Mutating a minibinder against a Bacteroidota endonuclease

The target is an endonuclease from Bacteroidota, possibly a single domain of it: MQFKEGYHTYYIYIITNKAKTVLYTGVTNNLKIRLQQHQDNIEFNNPTFASRYQVHYLLYYEKFTWIQEAIVREKEIKGWRREKKLDLIKIINPDLNFLNDLFQ

The starting binder is: QKKKKLSKKEQKLLYEDAKELFKDFEPALAKLSKKEQKEIKSIYKEILKDGGKNLNYLLEFFELQVKYNDEFAEIAEELVKKIKSQ

Computed backbone of the complex, before any changes:
């Protein structure tokens, strides 16, 4: 089975709160929709874990063609200590800028 | 400010938070020693058994999350403070 290039994209992502004290790693097939869901839950007071703790600022993402590779990567990153996660993020985002506008 | 007993709604949210923290924590848990894994799993099993009614089990679980959960230690600390403010 082959996926068409450009139509089957999976992301791992790392999001944070405003103070950057939380690092949450997730996986999705649509990062724009996923980030909007995090924001919508806050705006409409939906009591998900992320919405109660304001975890919706994007720091990092990686693209994958295959979901299995994205899942393996997500589990790997979730097992890291905070310092190692920050080291990864800083390779491409050294100032820890919030990247949400890339997925408007 | 005056201390307030936790409502049933607040206690249910603590129970749901414990379940969400444990699910997210499983990859990091697997890297801990066997003794540490057993300690955390044992406390979590007690929480599931009583549906989060025993705040002492929740407190112990969240304290373990402060110590071991690098992703959510700060949130776990807030949850510890909420229970201890009783």

Every structure and change in binding described here is a computational prediction, not a laboratory observation.

What does D17N/D70S, one mutation in helix 1 and one in a loop, do to the starting binder?

Result: The pair is expected to hurt badly. In the parent, meaning the best design so far, D17 lies against the target's F49 and Y53, hydrogen bonds to Y53 and forms a salt bridge with R52. Binder D70 pairs with target R81. The candidate cannot be placed reliably on the target, perhaps because both negative charges are gone, though neither mutation can be blamed individually.

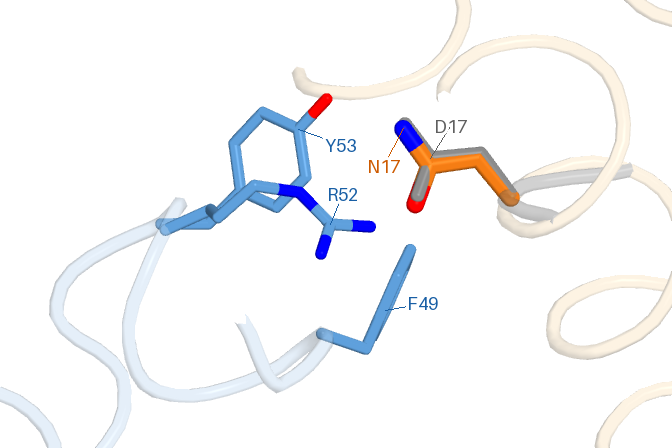
D17N overlaid on the parent's pose near target F49, R52 and Y53, with the old side chain gray, the new one orange and target residues blue. Only one of the repeated predictions is pictured each time, with dashes for its possible hydrogen bonds; the description keeps to bonds found in a majority of the models.

How does K31N/E71I, also split between helix 1 and the loop, compare?

Result: It is expected to help greatly, and this candidate becomes the parent. N31 keeps the lysine's hydrogen bond to the backbone of target G79, without the packing. I71 gives up glutamate's hydrogen bond to target T25 and salt bridges to K78 and K85, but still rests on L23 and K85 and adds R82. Elsewhere, binder A28 meets target G79, and binder D70 hydrogen bonds to the target backbone at R82. Either mutation could be behind the gain.

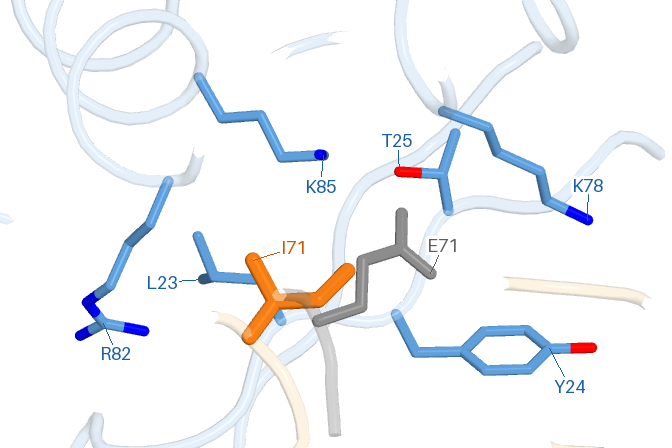
E71I among target L23, T25, K78, R82 and K85.

What happens with F72A in the binder's loop?

Result: This mutation is expected to hurt a great deal. The parent's phenylalanine sits against target V22, Y24 and F49, a largely hydrophobic patch. Alanine's methyl group probably covers too little of it, and no dependable bound structure emerges.

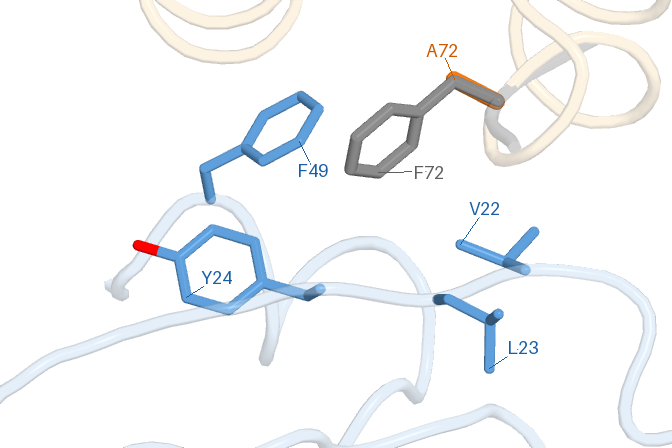
F72A facing target V22, L23, Y24 and F49.

What if helix 1 and the loop trade an aspartate and an isoleucine, in D17I/I71D?

Result: The exchange is expected to hurt severely. I17 cannot make aspartate's polar bonds to target R52 and Y53, while D71 puts a charge where isoleucine lay against target L23, R82 and K85. The binder's position becomes uncertain, and this candidate cannot separate the two effects.

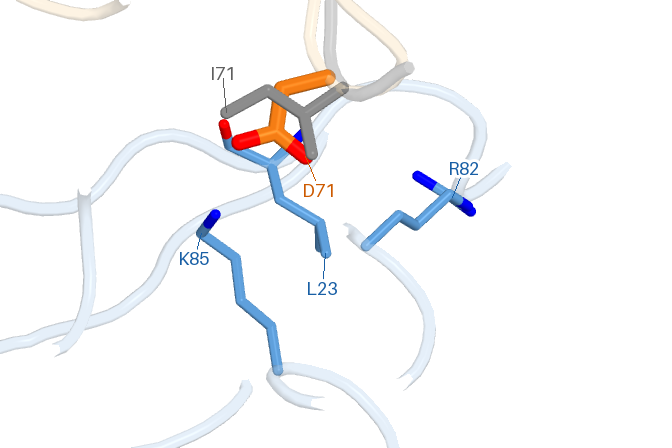
I71D overlaid on the parent's pose beside target L23, R82 and K85.

How does the loop respond to F72E?

Result: Glutamate is expected to hurt substantially. It replaces the ring that contacts target V22, Y24 and F49, leaving no trustworthy model of the complex. Burying a carboxylate against those residues would probably cost it its water with little in return.

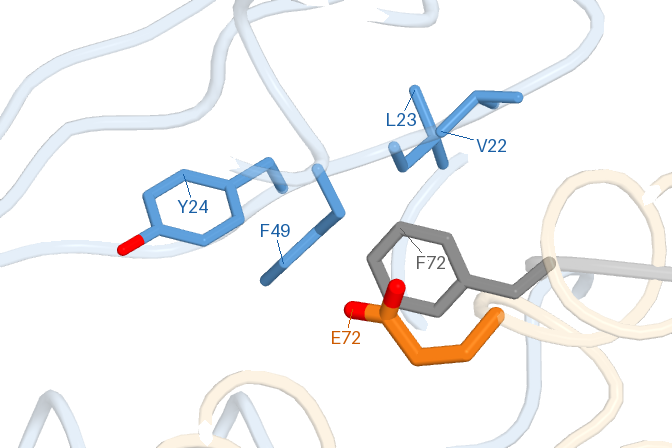
F72E with target V22, L23, Y24 and F49.

What about L79Y, in the binder's helix 4?

Result: It is expected to hurt heavily. The leucine only grazes target Y53, yet with tyrosine the binder has no well-defined placement. The contacts do not explain so large an effect.

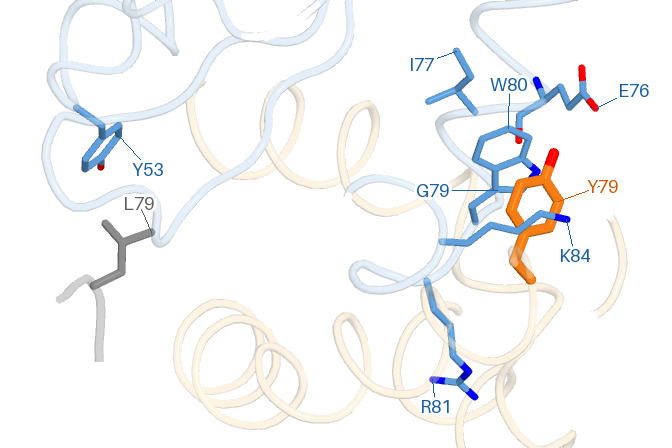
L79Y overlaid on the parent's pose, with target residues including Y53, I77 and W80.

Where does D24T/F72I, in helix 1 and the loop, leave the binder?

Result: Together these are expected to hurt a lot. Threonine cannot keep D24's salt bridge to target K78, and isoleucine lacks the flat ring that F72 presents to target V22, Y24 and F49. Either loss could matter, and the modelled complex is too uncertain to show new contacts.

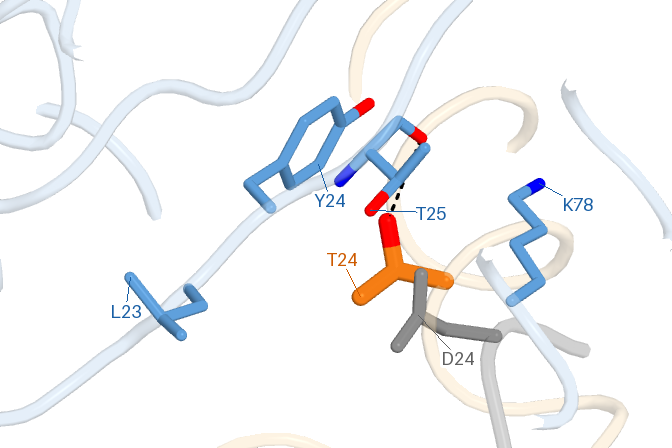
D24T near target L23, Y24, T25 and K78.

What does a neutral, polar loop residue do in F72N?

Result: Asparagine is also expected to hurt badly, and gives no convincing bound arrangement. Alongside alanine and glutamate, it suggests that the target patch of V22, Y24 and F49 needs a large nonpolar partner.

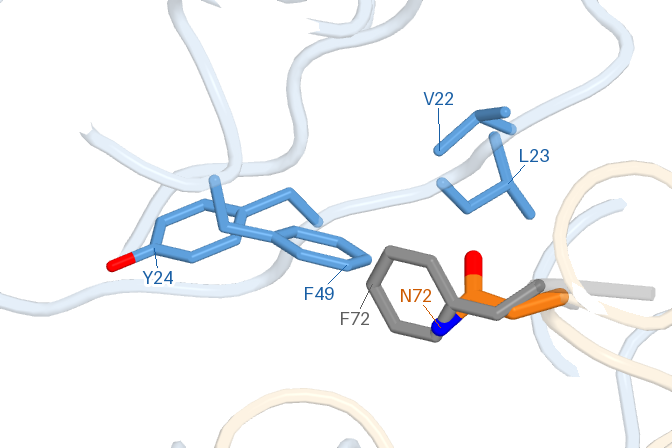
F72N opposite target V22, L23, Y24 and F49.

What follows from N31K, which restores the starting lysine in helix 1?

Result: The reversal is expected to hurt sharply. N31 hydrogen bonds to the backbone of target G79, whereas the lysine candidate cannot be positioned with confidence. Asparagine therefore matters when the binder carries I71, and E71I cannot take sole credit for the earlier gain. Lysine makes the same bond in the starting design, so contacts alone do not explain the preference.

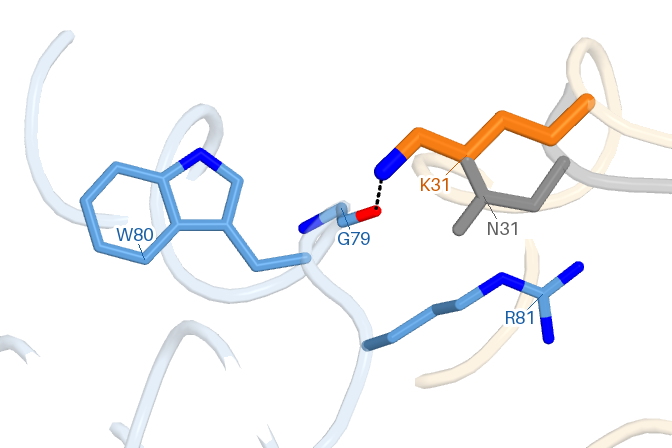
N31K beside target G79, W80 and R81.

How does A28L, about a turn earlier in helix 1, fare?

Result: It is expected to hurt considerably. Alanine touches target G79, and leucine keeps that contact while also reaching W80. The added contact gives no obvious reason for the loss, though a bulkier side chain might keep the helix from sitting close to the target.

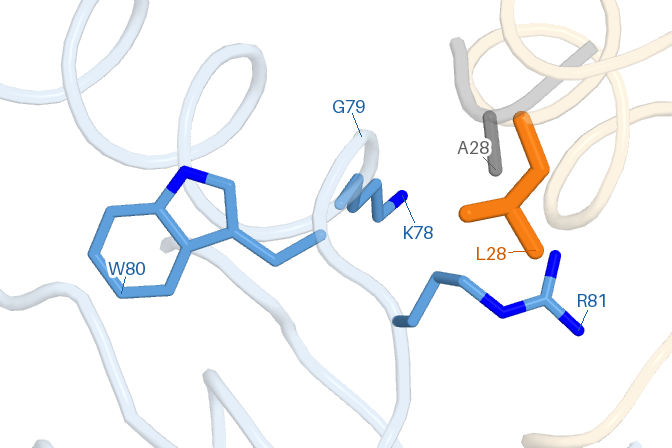
A28L with target K78, G79, W80 and R81.

What is the effect of D24Q in helix 1?

Result: Glutamine is expected to help, and this candidate takes over as parent. D24's packing and salt bridge with target K78 give way to packing against target Y24 and a hydrogen bond to the backbone of T25. Binder E20 now touches and hydrogen bonds to target Y24, and binder F72 adds target L23. The longer, neutral side chain seems to reach this strand of the target well enough to outweigh the lost charge pair.

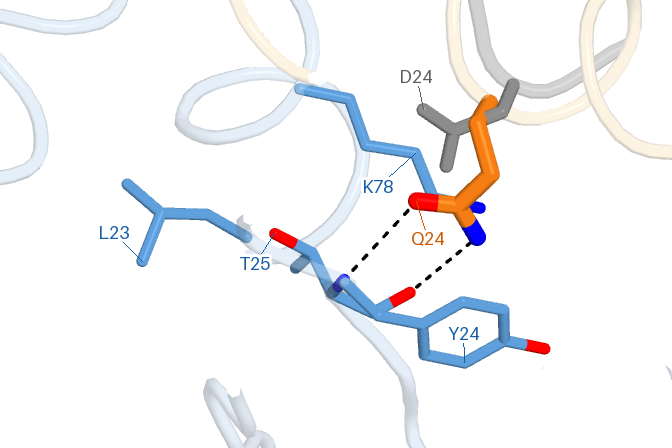
D24Q among target L23, Y24, T25 and K78.

And Q24W, at the same binder position?

Result: Tryptophan is expected to hurt greatly. It lies against target Y24 and K78 but loses glutamine's bond to the T25 backbone. Binder E20 also lets go of target Y24, and binder I71 of target R82, suggesting that the large ring disturbs the fit beyond its own site.

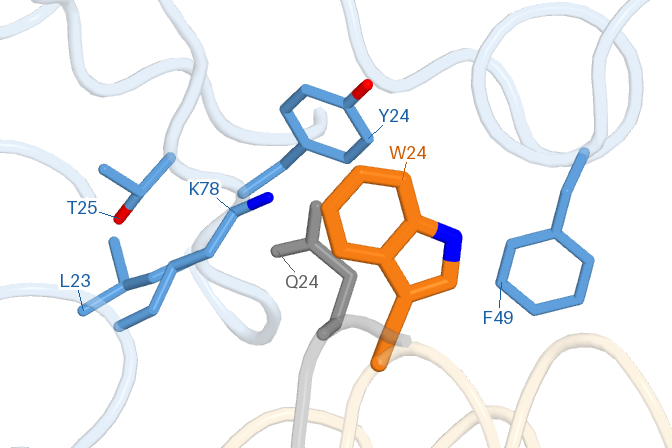
Q24W near target Y24, T25, F49 and K78.

How does L79Y in helix 4 behave now that the parent carries Q24?

Result: Again it is expected to hurt badly. A leucine that merely brushes target Y53 is replaced, and the binding geometry becomes unreliable. Leucine might support the binder's own fold, but the interface contacts cannot establish that.

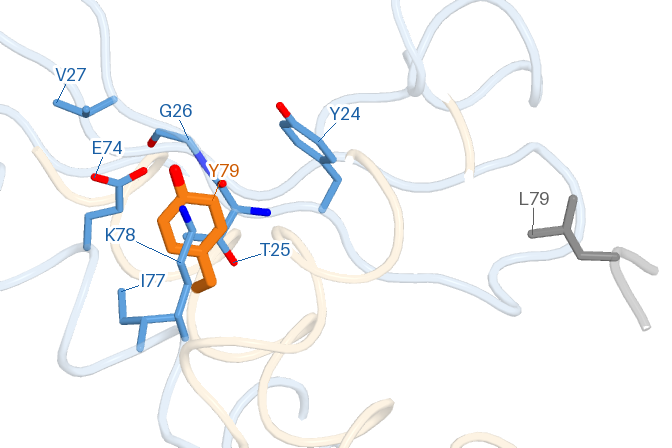
L79Y overlaid on the parent's pose, with target residues including Y24, T25, I77 and K78.

What comes of E20G/F72R, in helix 1 and the loop?

Result: The combination is expected to hurt severely, with no clear placement on the target. Glycine removes the side chain that contacts target Y24 and F49, and may loosen the helix. Arginine brings charge to the target patch of V22, L23, Y24 and F49. Their separate contributions are unknown.

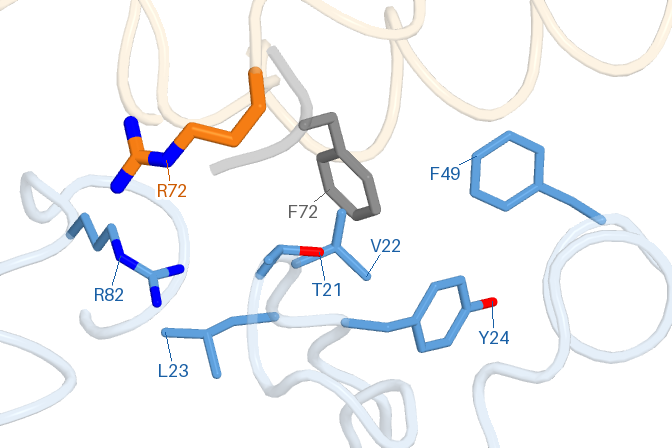
F72R overlaid on the parent's pose near target V22, L23, Y24 and F49.

What does the loop mutation F72I do on its own?

Result: It is expected to hurt a great deal. Where phenylalanine nestles against target V22, L23, Y24 and F49, isoleucine only skims V22, L23 and F49. A new backbone hydrogen bond between binder I71 and target L23 does not compensate. Being hydrophobic is apparently insufficient here without the ring's size and shape.

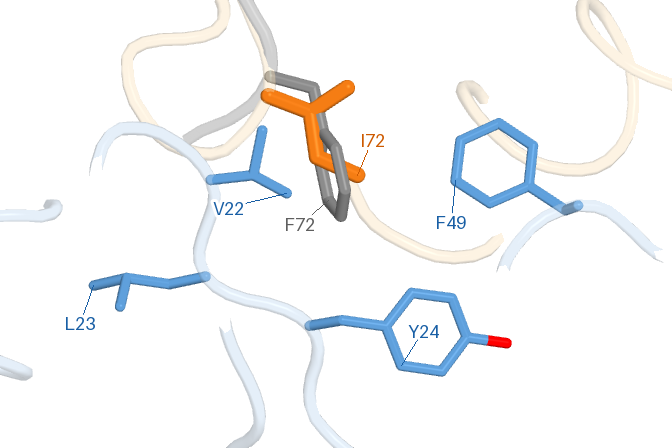
F72I facing target V22, L23, Y24 and F49.

How does F72E play out in this parent?

Result: As before, it is expected to hurt heavily, and the complex cannot be modelled with confidence. The ring's contacts now include target L23 as well as V22, Y24 and F49, and a charged side chain presumably remains a poor match for them.

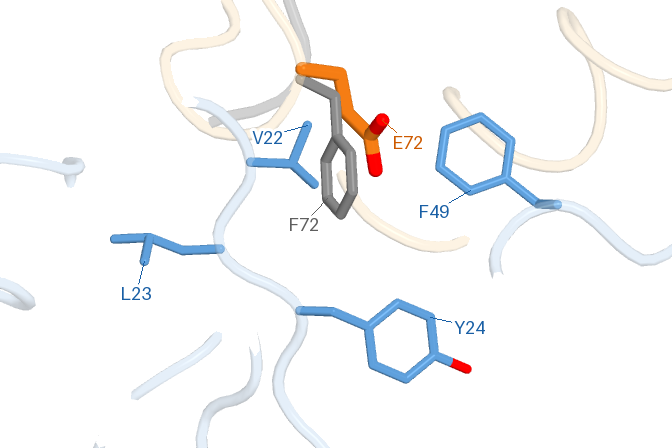
F72E beside target V22, L23, Y24 and F49.

What happens when helix 1 takes D17M?

Result: Methionine is expected to hurt substantially, leaving the binder's position unresolved. It could in principle lie against target F49 and Y53, but cannot reproduce aspartate's salt bridge to R52 or its hydrogen bond to Y53. This single mutation suggests that those bonds matter, consistent with the candidates containing D17N and D17I.

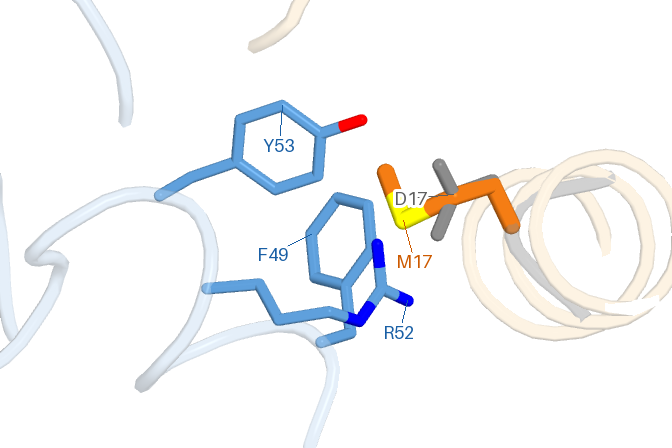
D17M overlaid on the parent's pose with target F49, R52 and Y53.

What about L21Y, a turn further along helix 1?

Result: The mutation is expected to hurt a lot. Both side chains contact target F49, but with tyrosine present, binder I75 loses its own contact with F49. A backbone hydrogen bond appears between binder I71 and target L23 without offsetting the damage. The larger ring may crowd a surface that helices 1 and 4 share.

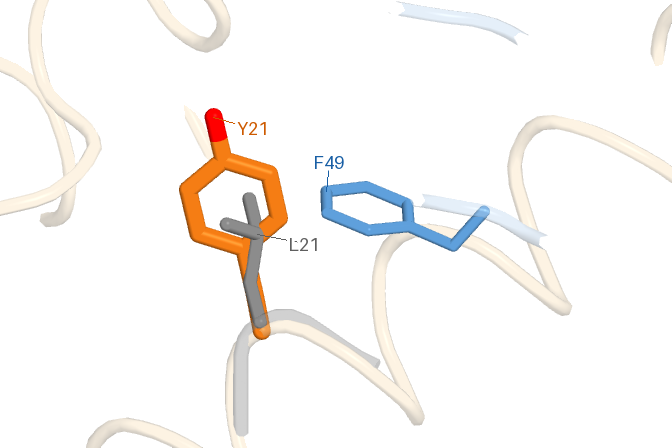
L21Y next to target F49.

What does I71D do in the loop when binder D17 stays in place?

Result: It is expected to help, and the mutation is kept. Aspartate retains isoleucine's packing against target L23, R82 and K85, and adds salt bridges to R82 and K85 plus a backbone-to-backbone hydrogen bond with L23. Binder D70 loses its bond to the R82 backbone. A short acidic side chain seems well suited to these two positive residues. The loss with D17I/I71D therefore probably comes from D17I, although the parents also differ at position 24.

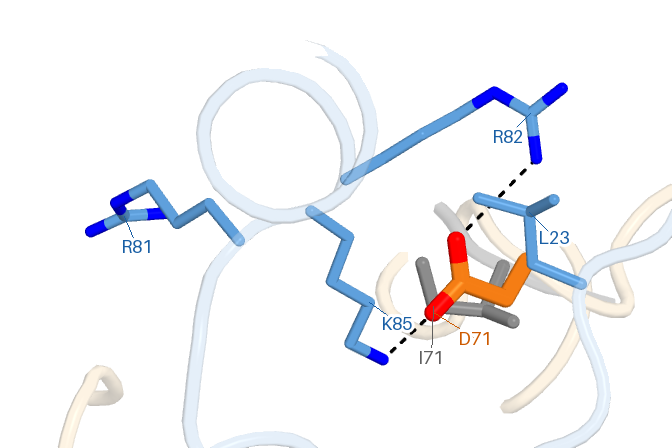
I71D among target L23, R81, R82 and K85.

The best design overall carries D24Q/K31N/E71D relative to the start and is predicted to bind far better: QKKKKLSKKEQKLLYEDAKELFKQFEPALANLSKKEQKEIKSIYKEILKDGGKNLNYLLEFFELQVKYNDDFAEIAEELVKKIKSQ

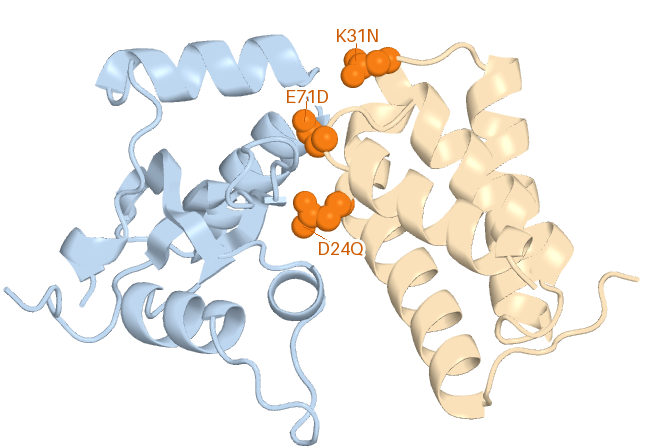
The whole final complex, with the target pale blue, the binder pale orange and side chains that differ from the start as orange spheres.

The predictions favor a binder that covers the target's V22, L23, Y24 and F49 with phenylalanine at position 72, and meets target R52 and Y53 with aspartate at 17. Binder L21 and I75 complete the nonpolar packing around target F49, while binder E20 hydrogen bonds to target Y24. Neutral amides are favored where the binder meets target backbone, with glutamine at 24 reaching T25 and asparagine at 31 reaching G79. At binder position 71, the preference is for aspartate, paired with target R82 and K85.

The same predictions argue against small, polar, charged or branched replacements for binder F72, against removing the charge at 17, and against extra bulk in the form of tyrosine at 21 or 79, tryptophan at 24 or leucine at 28. They favor side chains that fit their own site while leaving their neighbors' contacts intact.